Antibody recognition of an NADH:ubiquinone oxidoreductase 30 kDa subunit domain

An arginine on a target helix stood out at this site, directly beside a glutamate of opposite charge. The target was an NADH:ubiquinone oxidoreductase 30 kDa subunit domain-containing protein from Acidobacteriota, and the binder was an antibody Fv. All structures and binding effects here were model predictions, so experiments might show something different.

Target sequence: MVGRDWESEVKAVFGEDNVSRGADGYFWVQIGPQALRESVAALKDRLGLTNLSTIVAEDMREHYLLSYPFLGGIVVTLQVRIDKDKPEVPSLAGTVAGAIVYEREVHDVMGITPVGHPDLRRQVLPDDWPVGVHPLRKDTKLPSGSME

Starting Fv: VH: EVQLQQSGPELVQPGASVKISCKTSGYTFTDYSMHWVKQSHGKSLEWIGGILPISGYPSYKQSFKDKATLTVDKSSSTAYMELNSLTSEDSAVYYCATPEFHYWGQGTLVTVSA VL: DILLTQSPAILSVSPGERVSFSCRASQSIGLDLHWFQQRINGSPRLLIEYATILASGIPSRFSGSGSGTDFTLTINSVESEDIADYYCQQDVRLPYTFGSGTKLEIK

Modelled complex:
Amino acid sequence: MVGRDWESEVKAVFGEDNVSRGADGYFWVQIGPQALRESVAALKDRLGLTNLSTIVAEDMREHYLLSYPFLGGIVVTLQVRIDKDKPEVPSLAGTVAGAIVYEREVHDVMGITPVGHPDLRRQVLPDDWPVGVHPLRKDTKLPSGSME
Amino acid sequence: EVQLQQSGPELVQPGASVKISCKTSGYTFTDYSMHWVKQSHGKSLEWIGGILPISGYPSYKQSFKDKATLTVDKSSSTAYMELNSLTSEDSAVYYCATPEFHYWGQGTLVTVSA
Amino acid sequence: DILLTQSPAILSVSPGERVSFSCRASQSIGLDLHWFQQRINGSPRLLIEYATILASGIPSRFSGSGSGTDFTLTINSVESEDIADYYCQQDVRLPYTFGSGTKLEIK
């Protein structure tokens, strides 16, 4: 019988020209932050991809980049560019298992706010870490004494 | 600067179809999902469905799956909703809106006369 | 589907009074509750997002509180321009749903 054509299905959800496939067979899709929640819903509904393995945050020259790898029969990674002057993204905490923890980590270390997150406690940094100091940002100066 | 401009009011006979347009400006059309909402006279708002403009991939509330068809035209930054087999229960104002309902169109009145 | 129950259906108050609108969700929605104003013949207008965050351009007399299942919109001192219908809305679970609305009248 005909096997599942994952490339065709991913392209049906995200557009023929907006989907790339790496040498490892993983799919990469760039989306706007204001399409994130609906893109995740489409991954679940059409592709059956419900397992978010992590959220990877990177400080790029012109923006922050968030990567959302969804695992299942294939891997589809949603990539979101975040303006540095408005570092916000819609929270997935209510819709995706594990997202609440990953989003707190990203907020702690990069200062990107997951809007609508129920509990933005510090997850990774010590309690005495200065508010507003995000150690993975390229422009961060670490406060004296925080390393001890 | 974000604007959602909807097509004008429609007066139609039962059984007909209508197609409502929502032309957008002031943002990158393919970076935002688009949503459609129904409001019957004197009643609350009801989500019909949404669409990812990058691909035209739609999602629908179950009760609207056989009533509404969502499409987009990326070249004109315009979203469309077609309502088929109209009855008096379809008489309402219909809105398009951006994600999280930050920006709304002005609404399109559809009146289905007996 | 997540049912949003708004109460009361009608609030009638005098200018300058403090007024509160209630919205209750049929199951926990965290902070994913948003408040909208709709004046006569107008489109809905976002007032409060994520239960407590004042939307851009909204007067500071508006505020929101609550989480989980019980949410409140408050107008600290009602003005005549606040005559409108007020709706709550959730976007954590498909289908997205709106409350039945509360009409604010000014005596």

Binder residues are marked HC (heavy chain) or LC (light chain), numbered sequentially along each chain. At the outset, target Arg37 formed salt bridges with LC Asp32 and LC Asp91, while target Glu38 was hydrogen-bonded to HC Ser33, HC His35 and LC Tyr96. Each mutant was built on and compared with the baseline, the best design up to that point.

1. With LC Tyr96 changed to Asn in CDR-L3, the Fv was predicted to bind more weakly. The tyrosine had hydrogen-bonded to target Glu38, whereas asparagine, probably too short, made no steady contact. LC Tyr50 gained packing against target Arg37, but hydrogen bonds from the LC Asp91 backbone to target Arg37 and from LC Arg93 to the target Gly94 backbone disappeared, suggesting a wider disturbance of the loop. The baseline stood.

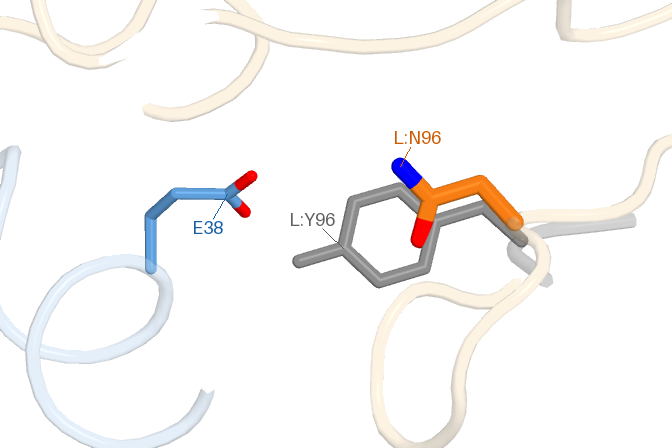
LC Tyr96 to Asn near target Glu38, with the old side chain gray, the new one orange and the target blue. Dashes in these pictures mark polar contacts in a single prediction; a bond that most other predictions lack is treated as absent in the text.

2. HC Tyr57 to Arg, in CDR-H2, caused a large decrease in predicted affinity and was discarded. The tyrosine had rested against target Val13, Ala42 and Arg46; the mutant could not be placed on the target with confidence. Losing a flat aromatic surface and bringing positive charge near target Arg46 were both plausible causes.

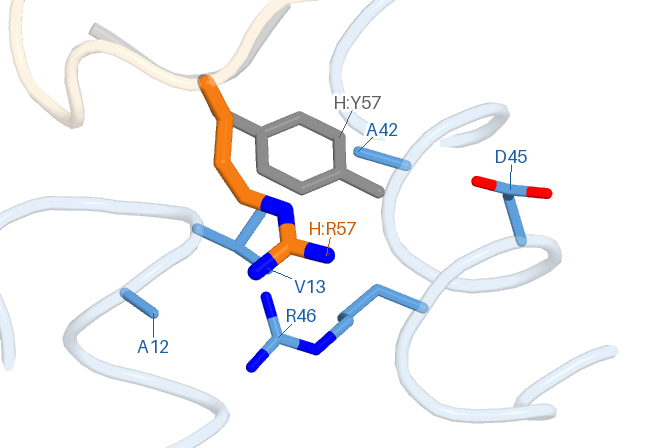
HC Tyr57 to Arg, laid onto the baseline pose, with target Val13, Ala42, Asp45 and Arg46.

3. Substituting Lys for HC Tyr32 in CDR-H1 gave a mutant that was inferior by the score. Both side chains packed against target Gln34, though a flexible lysine may have supported it less well than a ring. Elsewhere, LC Thr52 gained a hydrogen bond to target Arg121, and LC Arg93 lost its bond to the target Gly94 backbone. The tyrosine stayed.

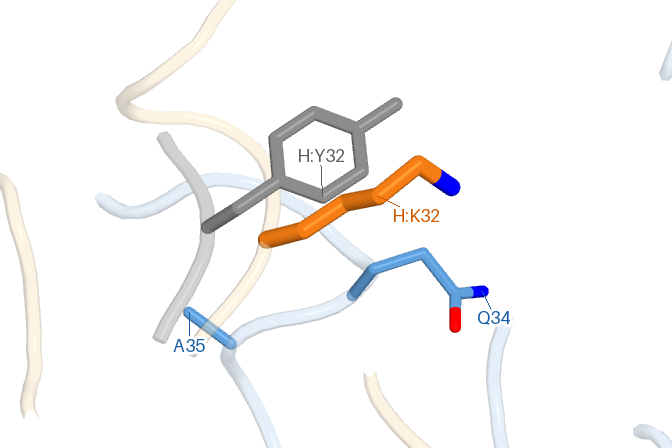
HC Tyr32 to Lys beside target Gln34 and Ala35.

4. Predicted affinity increased when HC His102 in CDR-H3 became Glu. Neither residue touched the target consistently, so the contacts did not explain the gain. An effect on loop conformation or overall charge was possible. This mutant became the baseline.

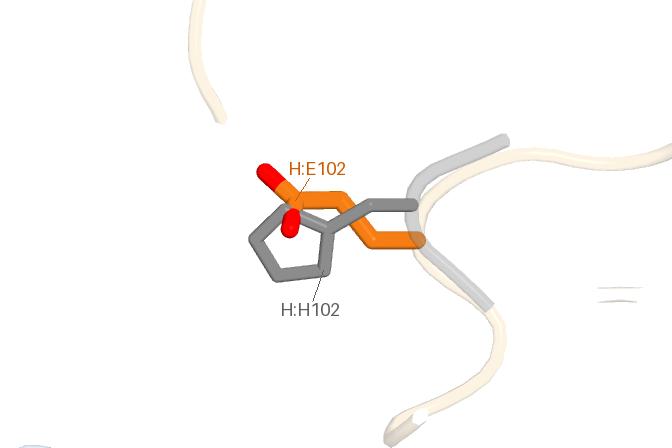
HC His102 to Glu, with no target residue close enough to be drawn.

5. LC Val92 to Thr, in CDR-L3, left predicted affinity about the same. Valine had packed against target Gly94 and Thr95, while threonine, similar in shape but more polar, only grazed them and target Arg37. The valine's packing apparently contributed little. The baseline was retained.

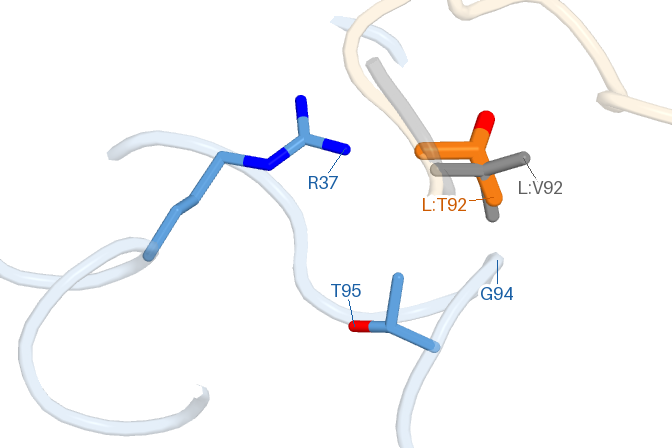
LC Val92 to Thr near target Arg37, Gly94 and Thr95.

6. Replacing LC Leu94 with Ser, also in CDR-L3, made no appreciable difference to the score. Leucine had just brushed target Ala41, and the smaller serine had no lasting contact. There seemed to have been little to lose, and the substitution was not kept.

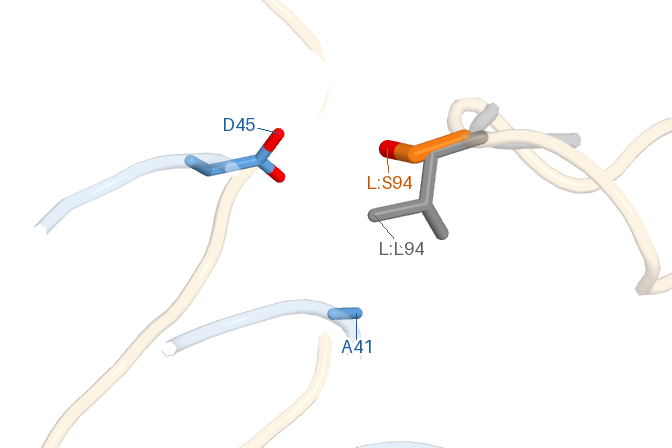
LC Leu94 to Ser near target Ala41 and Asp45.

7. The mutant with HC Pro53 changed to Ala in CDR-H2 was predicted to bind more tightly. Neither side chain made steady contact with the target, but neighboring HC Leu52 now packed against target Phe14. Removing proline's backbone constraint may have let the loop settle against this hydrophobic residue. The mutant became the baseline.

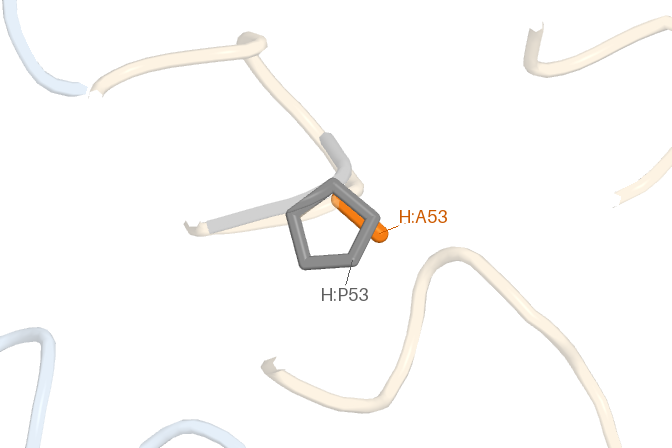
HC Pro53 to Ala, with no target residue near enough to appear.

8. For LC Gly30 to Val in CDR-L1, predicted affinity was essentially unchanged. Glycine had made no persistent contact, whereas valine packed against target Gly94 and Pro118. The added contact brought no evident benefit, perhaps because it was offset by the cost of a branched residue in the loop. Glycine was retained.

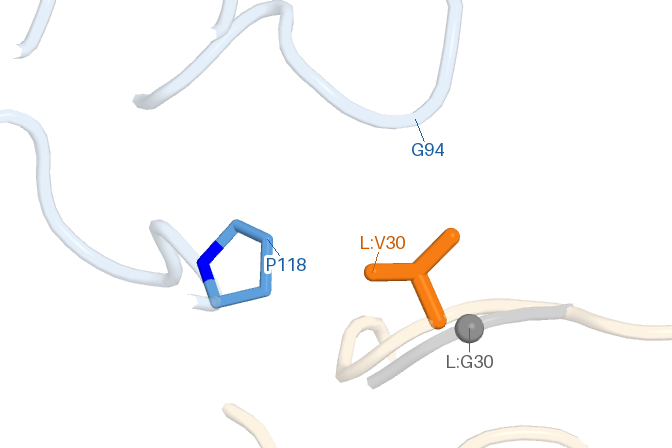
LC Gly30 to Val with target Gly94 and Pro118.

9. HC Ser33 to Lys, in CDR-H1, was far inferior by the score. Serine had both packed against and hydrogen-bonded to target Glu38, and with lysine no reliable binding arrangement emerged. Although its charge complemented the glutamate, the long side chain probably did not fit a space suited to serine. The baseline stood.

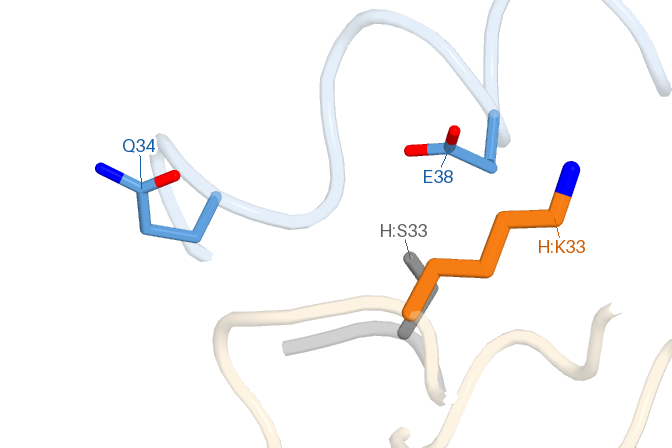
HC Ser33 to Lys, overlaid on the baseline pose, with target Gln34 and Glu38.

10. When LC Leu31 in CDR-L1 was changed to Tyr, predicted binding held level. Both residues packed against target Pro118. Aromatic rings often pair well with proline, but here the aliphatic side chain appeared to serve equally well, and it was kept.

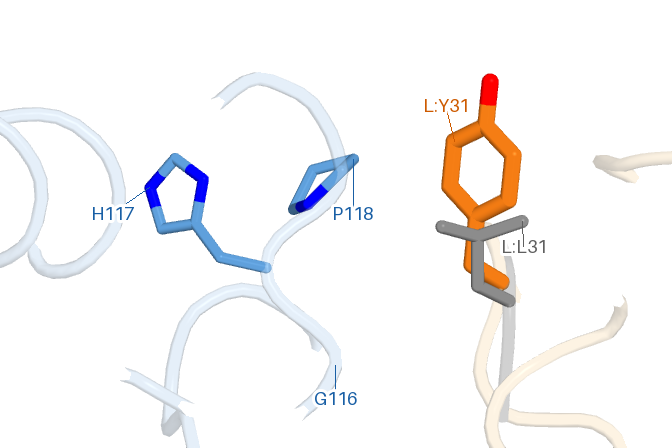
LC Leu31 to Tyr beside target Gly116, His117 and Pro118.

11. A mutant combining HC Asp31 to Phe, LC Leu31 to Lys and LC Asp32 to Trp was predicted to bind more weakly. HC Phe31 preserved the aspartate's packing against target Gly32 and its backbone hydrogen bond with target Ala35. LC Lys31 lost the contact with target Pro118, and LC Trp32 traded the salt bridge to target Arg37 for packing against target Arg37, Ser91 and Gly94. HC Leu52 also came away from target Phe14, and LC Val92 from target Thr95. The lost salt bridge was a reasonable suspect, but no substitution was isolated, and none was carried forward.

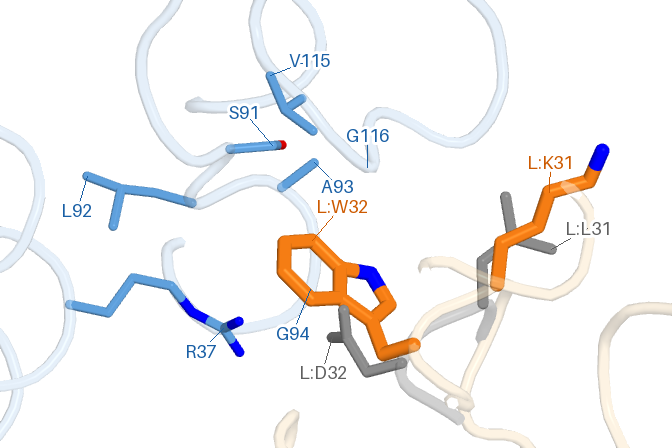
LC Asp32 to Trp and LC Leu31 to Lys, with target residues including Arg37, Ser91, Gly94 and Val115.

12. Changing HC Ser33 to Gly decreased predicted affinity. The serine's hydrogen bond and packing with target Glu38 vanished, and glycine only skimmed target Gln34 and Ala35. Target Glu38 gained packing from HC Pro99, but lost its hydrogen bond with LC Tyr96 and lay close to the like charge of HC Glu100. Where lysine had seemed too large, glycine probably left the space underfilled. The baseline was unchanged.

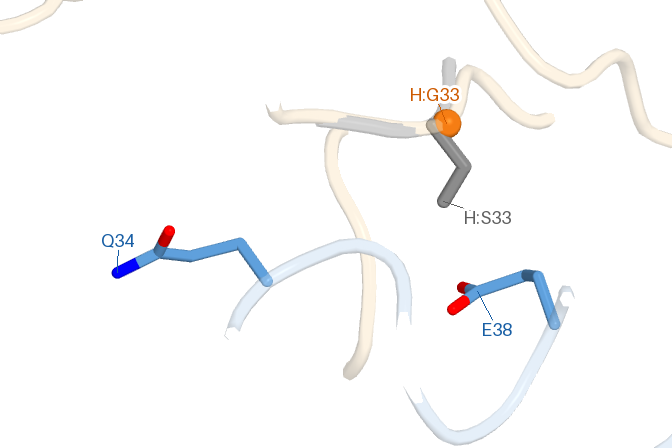
HC Ser33 to Gly near target Gln34 and Glu38.

13. HC Tyr32 to Glu gave a mutant predicted to bind more weakly, and it was set aside. Packing against target Gln34 persisted, but the backbone hydrogen bond between HC Asp31 and target Ala35 was lost. Since both lysine and glutamate had fared worse here, the ring's shape or neutrality probably mattered more than the sign of the charge.

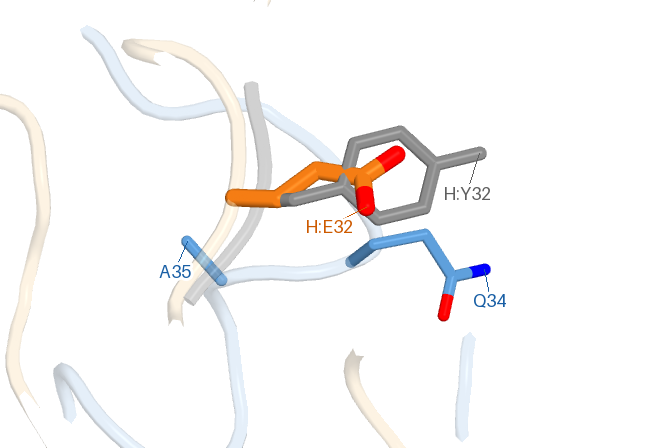
HC Tyr32 to Glu beside target Gln34 and Ala35.

14. Together, HC Ser33 to Ala, LC Val92 to Thr and LC Leu94 to Tyr were superior by the score. HC Ala33 kept the packing against target Glu38 without the serine's hydrogen bond. Target Glu38 also gained packing from HC Pro99 and lost its bond to LC Tyr96, so neither hydrogen bond was indispensable. LC Tyr94 packed against target Ala41, which leucine had only brushed, while LC Thr92 loosened the valine's contact with target Gly94 and Thr95 and grazed target Arg37. The threonine alone had been neutral on an earlier baseline, which pointed toward the other substitutions without separating them. All three entered the new baseline.

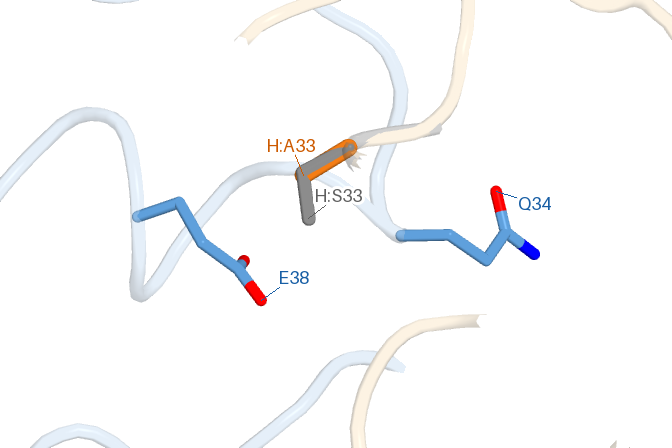
HC Ser33 to Ala with target Gln34 and Glu38.

15. Predicted affinity scarcely moved with HC Asp31 to Ala in CDR-H1. The aspartate's packing against target Gly32 and backbone hydrogen bond with target Ala35 gave way to glancing contact with these residues and target Gln34. A new hydrogen bond from HC Tyr57 to target Asp45 may have compensated, or the aspartate may have contributed little. The baseline was retained.

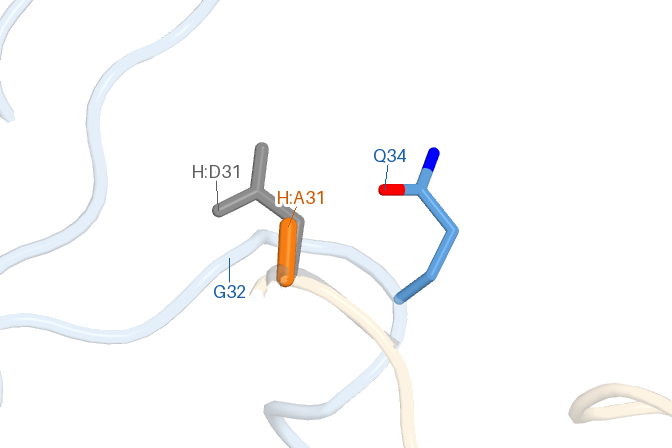
HC Asp31 to Ala near target Gly32 and Gln34.

16. LC Thr92 to Ile scored about level with the baseline and was not adopted. Isoleucine packed against target Gly94, where threonine had made only light contact with target Arg37, Gly94 and Thr95. With valine, threonine and isoleucine behaving alike, the position seemed indifferent to polarity among these branched side chains.

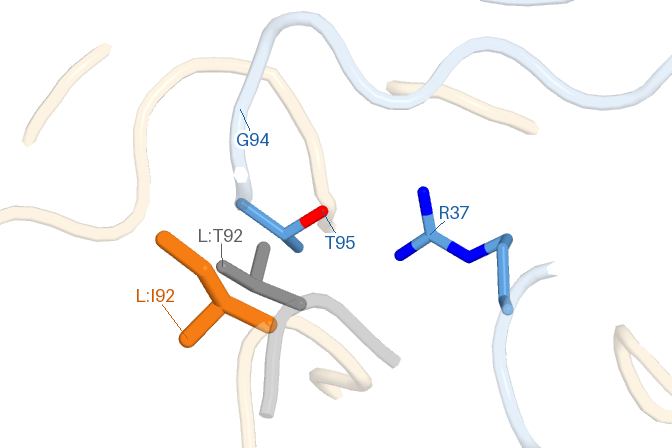
LC Thr92 to Ile near target Arg37, Gly94 and Thr95.

The best design overall was mutant 14, which carried HC Ser33 to Ala, HC Pro53 to Ala, HC His102 to Glu, LC Val92 to Thr and LC Leu94 to Tyr. It was predicted to bind far more tightly than the starting Fv, with a confidently modelled interface.

Final Fv: VH: EVQLQQSGPELVQPGASVKISCKTSGYTFTDYAMHWVKQSHGKSLEWIGGILAISGYPSYKQSFKDKATLTVDKSSSTAYMELNSLTSEDSAVYYCATPEFEYWGQGTLVTVSA VL: DILLTQSPAILSVSPGERVSFSCRASQSIGLDLHWFQQRINGSPRLLIEYATILASGIPSRFSGSGSGTDFTLTINSVESEDIADYYCQQDTRYPYTFGSGTKLEIK

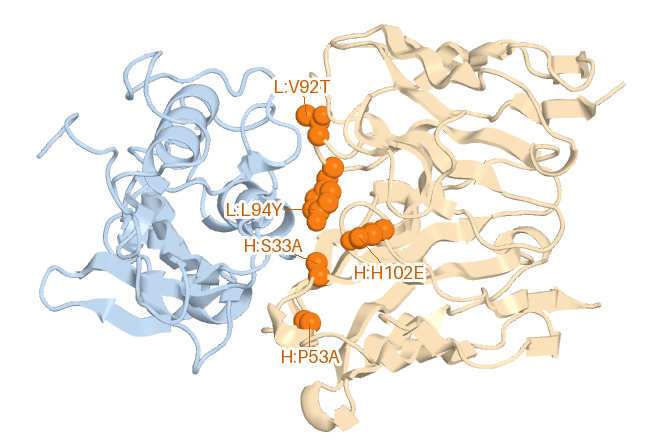
The final complex, with the target pale blue, the binder pale orange and side chains that differ from the start as orange spheres.

The predictions favored a binder that met target Arg37 with carboxylates, at LC Asp32 and LC Asp91, and target Glu38 with a hydrogen bond from HC His35, although these residues were never varied singly. Beside target Glu38, HC position 33 called for a small side chain, serine or alanine. Tyrosine was preferred to the alternatives tried at HC 57, against target Val13, Ala42 and Arg46, at HC 32, against target Gln34, and at LC 96. The best design also packed HC Leu52 against target Phe14 and LC Tyr94 against target Ala41, and benefited from HC Ala53 and HC Glu102 outside the contact surface. HC 31 and LC 30, 31 and 92 tolerated the single substitutions tried, and extra packing there earned nothing. The predictions argued against lysine or glycine at HC 33, asparagine at LC 96, and charged replacements for HC Tyr32 or HC Tyr57.